Student: A helix-borne phenylalanine, with another one turn away, marks this site on the catalytic chain of chloroplast ferredoxin-thioredoxin reductase.

The target is: MKALQASIAYSFPISSPAASPRRFSRVIRAQADPSDKSMEVMRKFSEQFCRKSDTYFCVDKSVTAVVIKGLADHRDTLGAPLCPCRHYDDKEAEAKQGFWNCPCVPMRERKECHCMLFLTPDNDFAGKEQTITLDEIREVTSNM

The starting minibinder, our first template, is: QDYEEDAKLFNQMWEGLMEALDAIADVALKAKGDDEDEDDAEEEVEELEAMWDKKFDEFMDYMEKLRKRYR

The predicted pose of the binder on its target:
């Protein structure tokens, strides 16, 4: 009778680890990356914005990679690159208003990027690079 | 005040930048499937990127004007 083994396998692999946020995140990532084009678009925009605004990516490129992916996701889901690092009561309303669409009004006015994506050279977290590749973004975000 | 008009113009310029980037990606992706078109696609991408860079400079100039109005 296989019922005993099936019960053990059922309760062990399904109830705890499959429900964890980490496994759910990997499933979302493997879900055909419908944001690959948006990731390239937002990556390329971010590189050029750094060069034209005299800002730099974070010393920790995982911050840069996560933020670019978040912008790409919001571009796909909201139709606008709403800042991914803030909490919003209504993301669709904020995306239509545009205050927090990248580059957000604080970045436009004061070069204040709350996601730490575009950092002025005097910021302690500013790195020395203005480039990031799709491979780097994929490597960092594939383990999230 | 005229904040809503500034937001509309900003969004129009932003959409223009994104459309240019979409076009660059579309041309590059299409060419990867056909070797005979690769040289033509490369030239078209260079032209699109030059136009995109020019639009980007205009966008940056506009943001500098907005900074003066929001300070």
């Amino acid at each position: 009778m296989k019922a005993l083994q099936a019960s053990i396998a059922y309760s062990f692999p399904i109830s705890s680890p499959a429900a964890s946020p980490r496994r759910f995140s990997r499933v979302i990532r493997a879900q055909a990356d419908p944001s690959d084009k948006s990731m390239e678009v937002m990556r390329k925009f971010s590189e050029q914005f750094c060069r034209k605004s005299d800002t730099y990516f974070c010393v920790d490129k995982s911050v840069t990679a996560v933020v670019i992916k978040g912008l790409a996701d919001h571009r796909d889901t909201l139709g606008a690159p709403l800042c991914p690092c803030r909490h919003y009561d209504d993301k669709e309303a904020e995306a239509k208003q545009g205050f927090w669409n990248c580059p957000c009004v604080p970045m436009r006015e004061r070069k204040e990027c709350h996601c730490m994506l575009f950092l002025t050279p005097d910021n302690d977290f500013a790195g020395k690079e203005q480039t990031i590749t799709l491979d780097e973004i994929r490597e960092v975000t594939s383990n999230m | 005040q005229d904040y809503e008009e500034d937001a509309k113009l900003f969004n129009q310029m932003w959409e223009g930048l994104m459309e240019a980037l979409d076009a660059i990606a579309d041309v590059a992706l299409k060419a990867k499937g056909d070797d005979e078109d690769e040289d033509d696609a490369e030239e078209e991408v260079e032209e699109l990127e030059a136009m995109w860079d020019k639009k980007f400079d205009e966008f940056m100039d506009y943001m500098e004007k907005l900074r003066k109005r929001y300070r």

How do we judge substitutions?

Tutor: Each mutant is compared with the template, the best design so far. All structures and outcomes here are computed, with nothing measured. Substitutions are in the binder, and the residues they touch belong to the target.

Student: The binder's Phe56, on its second helix, rests against Phe45, Gln48, Phe49 and Lys52. Assume we change phenylalanine 56 to glutamate. Is binding predicted to drop?

Tutor: Yes, it is, and the complex has no reliable pose. Burying a charge against the target's phenylalanines is probably costly.

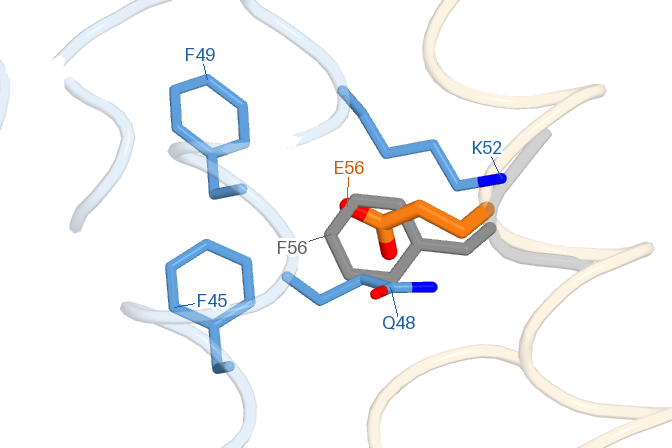
Phenylalanine 56 (gray) to glutamate (orange), with target Phe45, Gln48, Phe49 and Lys52 (blue). These views use one predicted model apiece and draw its polar contacts as dashes; the discussion ignores those that don't recur across predictions.

Student: Good or bad for predicted binding: phenylalanine 56 to glutamine, among those same neighbors?

Tutor: Bad, and again the placement is uncertain. Since a neutral amide also suffers, the missing ring likely matters beyond any charge.

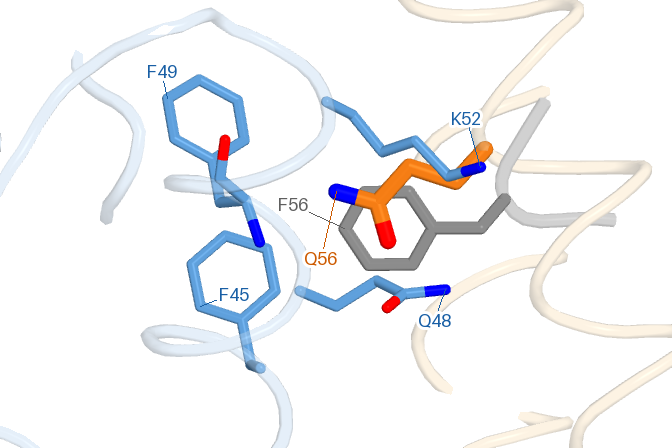
Phenylalanine 56 to glutamine, with target Phe45, Gln48, Phe49 and Lys52.

Student: On the first helix, Phe10 touches Pro103 and Arg108; on the second, Glu49 pairs with Lys44. With phenylalanine 10 to tryptophan and glutamate 49 to lysine, is the predicted binder stronger or weaker?

Tutor: Weaker, with no dependable pose. The larger ring may crowd its neighbors, or the new lysine may repel Lys44.

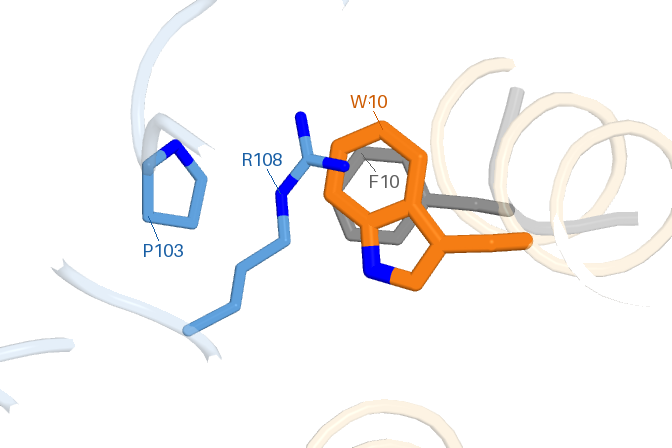
Phenylalanine 10 to tryptophan, with target Pro103 and Arg108.

Student: Arg67 lies against Arg108 and Glu109, hydrogen-bonding to the Arg108 backbone. How would arginine 67 to asparagine change the modelled interaction?

Tutor: It likely wouldn't. Asparagine keeps the hydrogen bond and the Glu109 contact, so the positive charge seems dispensable. The template stays.

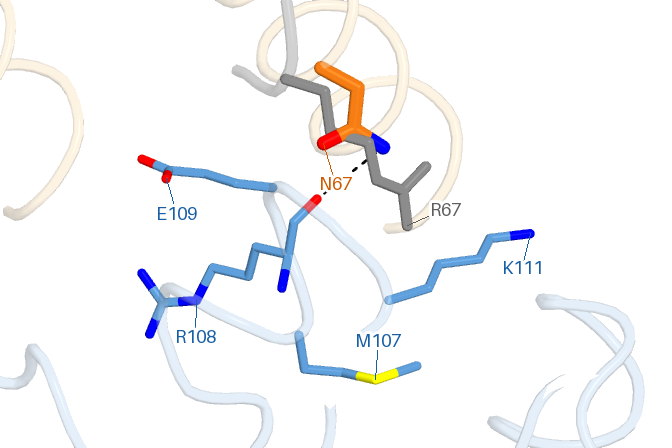
Arginine 67 to asparagine, with target Met107, Arg108, Glu109 and Lys111.

Student: Assume instead arginine 67 to glutamine, plus leucine 66 to isoleucine, where leucine has no lasting contact. Is binding predicted to drop?

Tutor: No, it's predicted to rise, making this the template. Gln67 preserves arginine's contacts, Ile66 has no lasting partner, and the binder's Ile24 reaches Lys44. These contacts don't reveal which substitution helps.

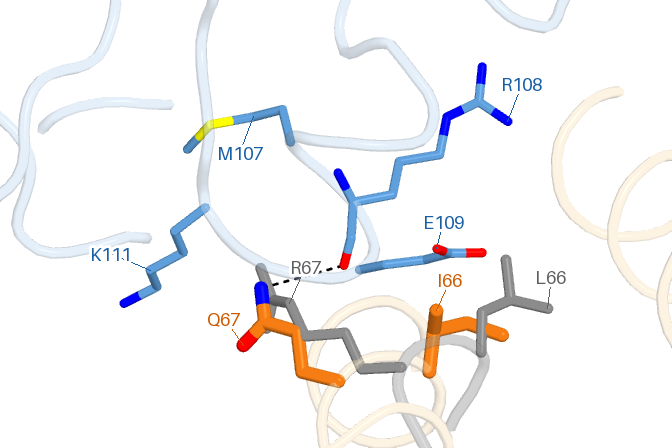
Arginine 67 to glutamine and leucine 66 to isoleucine, with target Met107, Arg108, Glu109 and Lys111.

Student: Trp52 covers Lys44 and Gln48, while Met63 touches Phe49 and Arg108. Good or bad for predicted binding: tryptophan 52 to asparagine with methionine 63 to glutamate?

Tutor: Bad. Asn52 hydrogen-bonds to Gln48 and Glu63 forms a salt bridge with Arg108, but their packing on Lys44 and Phe49 goes. The polar links apparently don't repay the lost nonpolar surface.

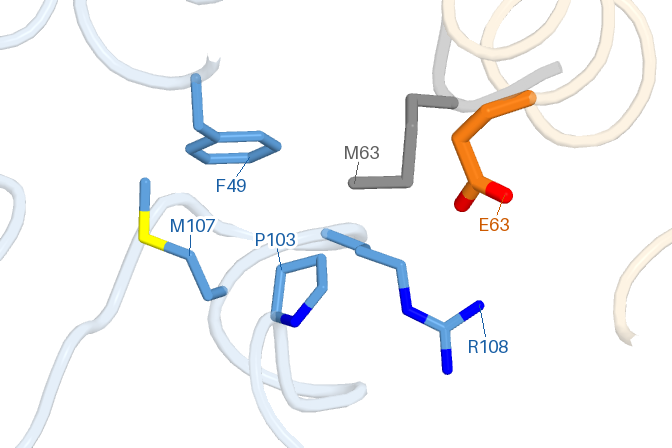
Methionine 63 to glutamate, with target Phe49, Pro103, Met107 and Arg108.

Student: Trp14 meets Phe45, Pro81 and Pro103, and Ala25 touches Glu40. Do tryptophan 14 to phenylalanine and alanine 25 to valine give a stronger or weaker predicted binder?

Tutor: A stronger one, and both carry forward. Phe14 keeps the same partners, while Val25 adds Lys37 and Val41. Valine may fill spare room, though either substitution could be responsible.

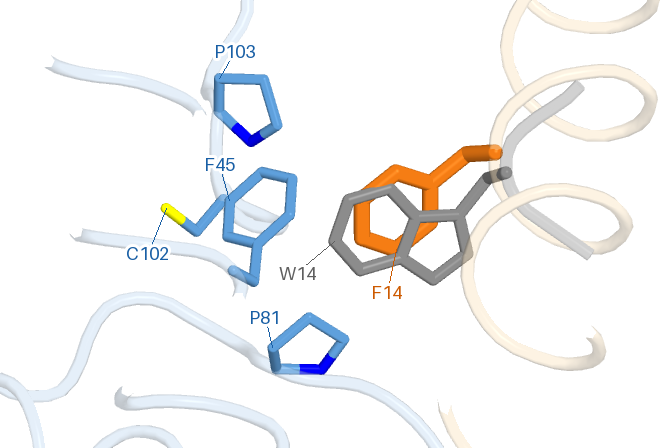
Tryptophan 14 to phenylalanine, with target Phe45, Pro81, Cys102 and Pro103.

Student: Phe14 now occupies that spot, and Phe59 touches Phe49 and Pro103. How would phenylalanine 14 to histidine with phenylalanine 59 to leucine change the modelled interaction?

Tutor: Hardly at all, so the template stands. Leu59 loses steady contact and His14 packs only on Pro81. New hydrogen bonds may compensate: His14 to the Cys102 backbone, and the binder's Asn11 to the Gln97 backbone.

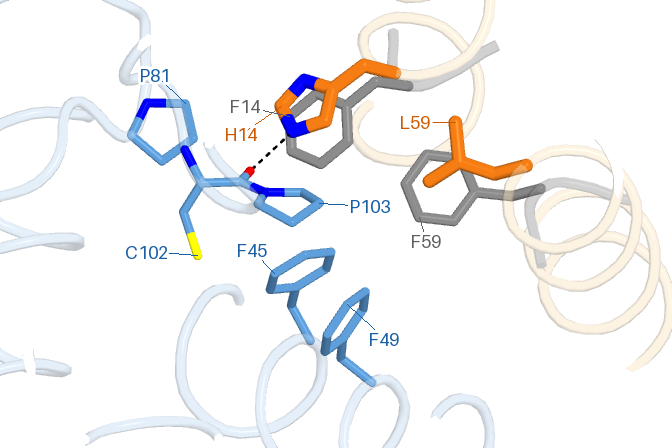
Phenylalanine 14 to histidine and phenylalanine 59 to leucine, with target Phe45, Phe49, Pro81, Cys102 and Pro103.

Student: Phe56 still sits among Phe45, Gln48, Phe49 and Lys52. Assume phenylalanine 56 to proline. Is binding predicted to drop?

Tutor: Yes, sharply, and no trustworthy pose emerges. Proline removes the aromatic ring and probably disrupts the helix too.

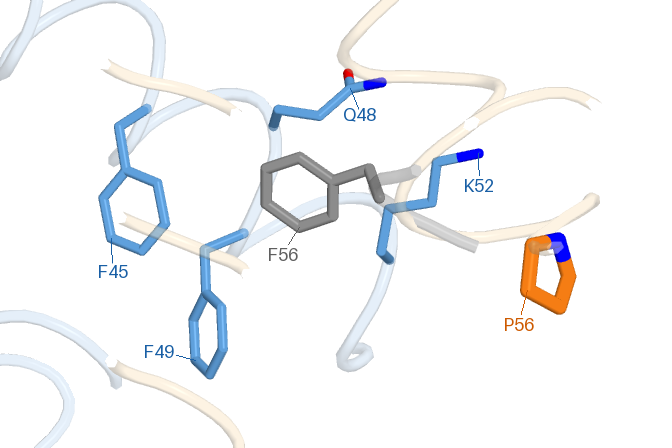
Phenylalanine 56 to proline, laid onto the earlier design's pose, with target Phe45, Gln48, Phe49 and Lys52.

Student: Leu29 touches Lys37, and Phe59 touches Phe49 and Pro103. Good or bad for predicted binding: leucine 29 to asparagine with phenylalanine 59 to tyrosine?

Tutor: Neither, so we keep the template. Asn29 lets go and Tyr59 retains only Pro103, suggesting the lost contacts are secondary.

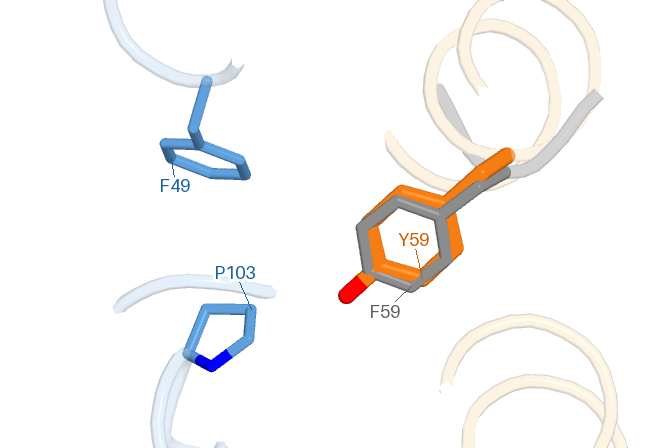
Phenylalanine 59 to tyrosine, with target Phe49 and Pro103.

Student: Neither Ala7 on the first helix nor terminal Arg71 has a regular partner. Stronger or weaker in prediction: alanine 7 to methionine with arginine 71 to glutamine?

Tutor: Stronger, and this becomes the template. Met7 reaches Gly98 in a target loop, while Gln71 stays free. The longer side chain plausibly extends the interface, but removing a positive charge might also contribute.

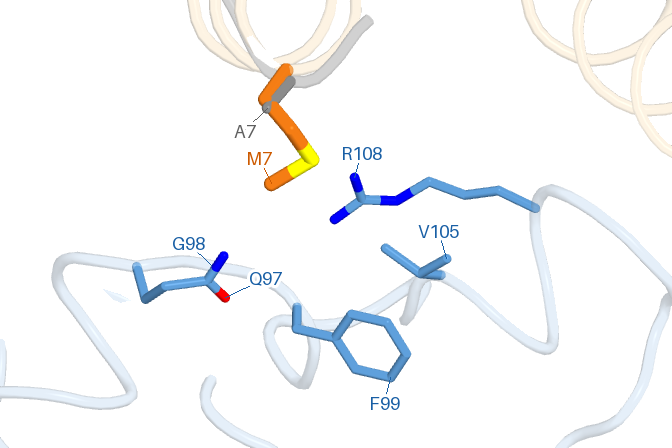
Alanine 7 to methionine, with target Gln97, Gly98, Phe99, Val105 and Arg108.

Student: Asn11 has no consistent contact either. How would asparagine 11 to glutamate change the modelled interaction?

Tutor: It likely wouldn't, and the template holds. Glu11 only grazes Lys96, Gln97 and Gly98, probably too lightly to matter.

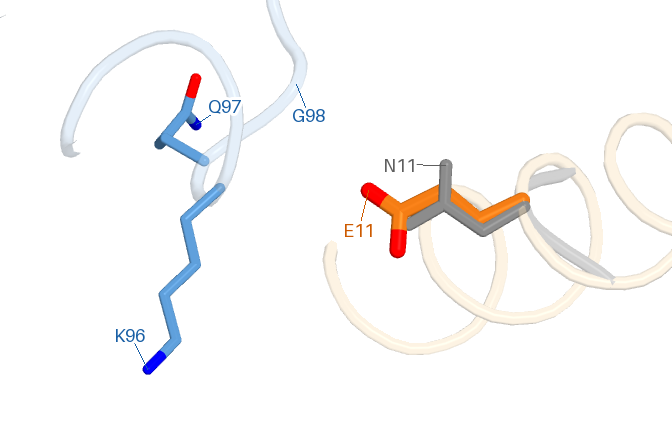
Asparagine 11 to glutamate, with target Lys96, Gln97 and Gly98.

Student: Met18 rests on Phe45, and Trp52 on Phe45 and Gln48. Assume methionine 18 to arginine and tryptophan 52 to tyrosine. Is binding predicted to drop?

Tutor: Yes, steeply. Arg18 hydrogen-bonds to the Gly79 backbone but approaches positively charged Arg75, and Tyr52 keeps only Gln48. Repulsion and uncovering Phe45 are both plausible causes.

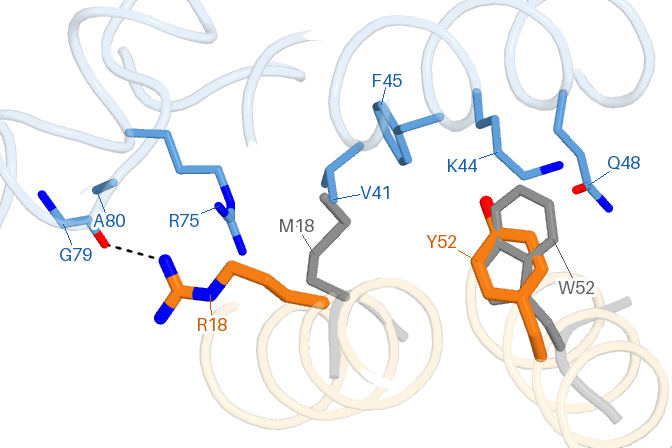
Tryptophan 52 to tyrosine and methionine 18 to arginine, with target Val41, Lys44, Phe45, Gln48 and Arg75.

Student: Leu21 nestles against Val41, Lys44 and Phe45. Good or bad for predicted binding: leucine 21 to phenylalanine?

Tutor: Very bad. Phe21 has the same partners, though the binder's Trp52 loses Phe45. The contacts explain little; perhaps the ring is too bulky for this spot.

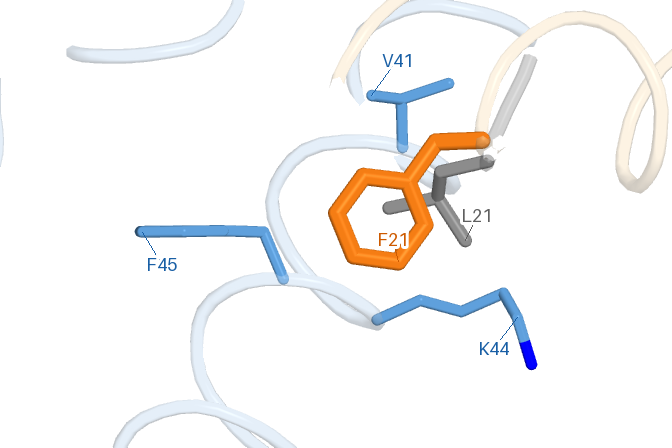
Leucine 21 to phenylalanine, with target Val41, Lys44 and Phe45.

Student: Asp22 touches Lys37 and forms a salt bridge with Arg75; Trp52 covers Phe45 and Gln48. Do aspartate 22 to tyrosine and tryptophan 52 to aspartate give a stronger or weaker predicted binder?

Tutor: A weaker one. Tyr22 packs on Lys37 and Val41 and hydrogen-bonds to Ser38, while Asp52 only hydrogen-bonds to Gln48. The binder's Glu15 takes over pairing with Arg75, so tryptophan's lost surface may be the cost, though that isn't isolated.

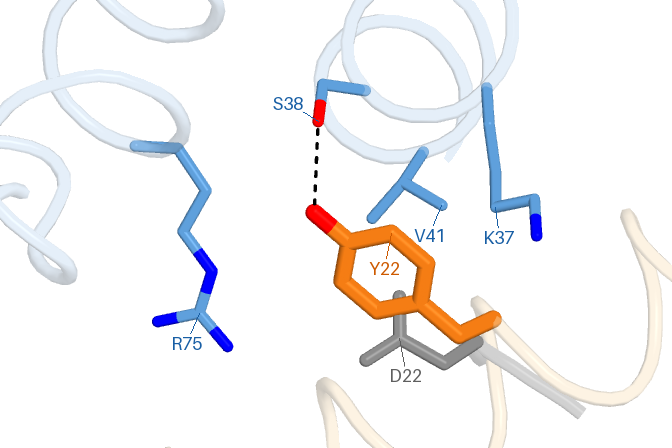
Aspartate 22 to tyrosine, with target Lys37, Ser38, Val41 and Arg75.

Student: Met63 lies against Phe49 and Arg108. How would methionine 63 to tyrosine change the modelled interaction?

Tutor: It would strengthen it, giving a new template. Tyr63 keeps both partners and hydrogen-bonds to the Met107 backbone. The binder's Tyr3 and Asn11 also gain hydrogen bonds, to Glu109 and Arg108 respectively. Tyrosine seems to suit a place where nonpolar surface borders accessible backbone.

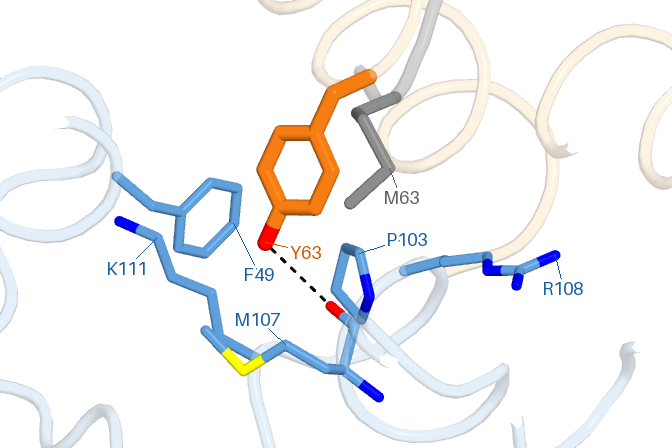
Methionine 63 to tyrosine, with target Phe49, Pro103, Met107, Arg108 and Lys111.

Student: Met18 touches Val41 and Phe45, and Asp22 still meets Lys37 and Arg75. Assume methionine 18 to aspartate and aspartate 22 to phenylalanine. Is binding predicted to drop?

Tutor: Yes, greatly. Asp18 takes the salt bridge with Arg75 but leaves Val41 and Phe45, while Phe22 packs on Lys37, Val41 and Arg75. Swapping the charged and nonpolar positions probably mismatches the surface.

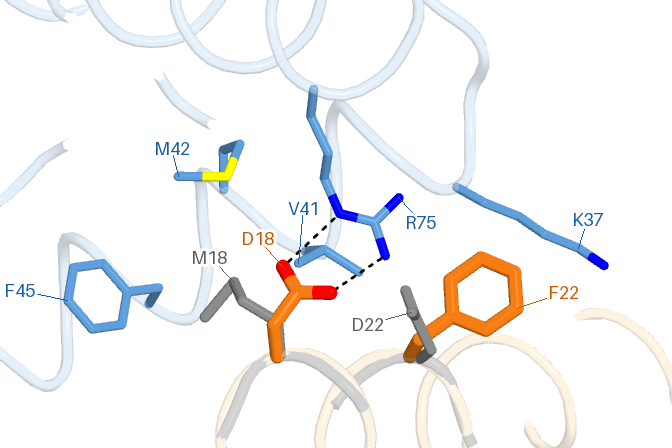
Aspartate 22 to phenylalanine and methionine 18 to aspartate, with target Lys37, Val41, Phe45 and Arg75.

Student: Which design comes out best overall?

Tutor: The template carrying Met7, Phe14, Val25, Tyr63, Ile66, Gln67 and Gln71. It has a confidently modelled interface and is predicted to bind far better than the start.

Its sequence is: QDYEEDMKLFNQMFEGLMEALDAIVDVALKAKGDDEDEDDAEEEVEELEAMWDKKFDEFMDYYEKIQKRYQ

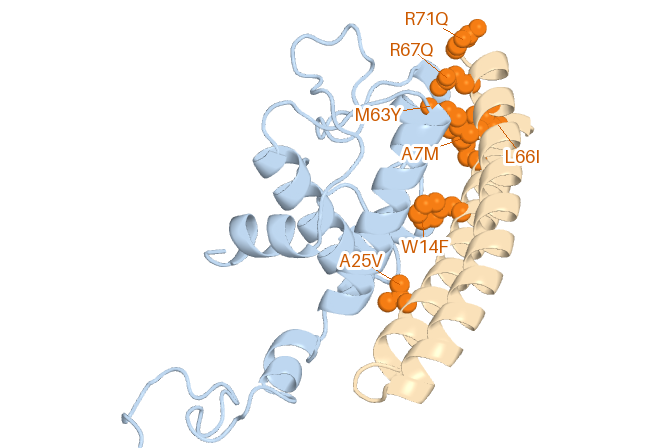
The final complex, with the target pale blue, the binder pale orange and side chains that differ from the start as orange spheres.

Student: So what does this target want from a binder?

Tutor: The predictions favor nonpolar cover over the target's Val41, Phe45 and Phe49. On the binder, that means an aromatic ring at 56, leucine at 21, and tyrosine at 63, which also bonds to the target's backbone. Met18 and Trp52 look worth keeping, and Phe14, Val25 and Met7 are favored, though all that evidence comes from paired substitutions.

Around this center, the binder's acidic residues at 22, 26, 49, 53 and 57 meet the target's Lys37, Lys44, Lys52 and Arg75. A neutral amide suffices at 67, and positions 11, 29 and 59 appear tolerant.

The predictions argue against polar residues or proline at 56, a bulky ring at 21, charge at 18, and trading central packing for a hydrogen bond or salt bridge.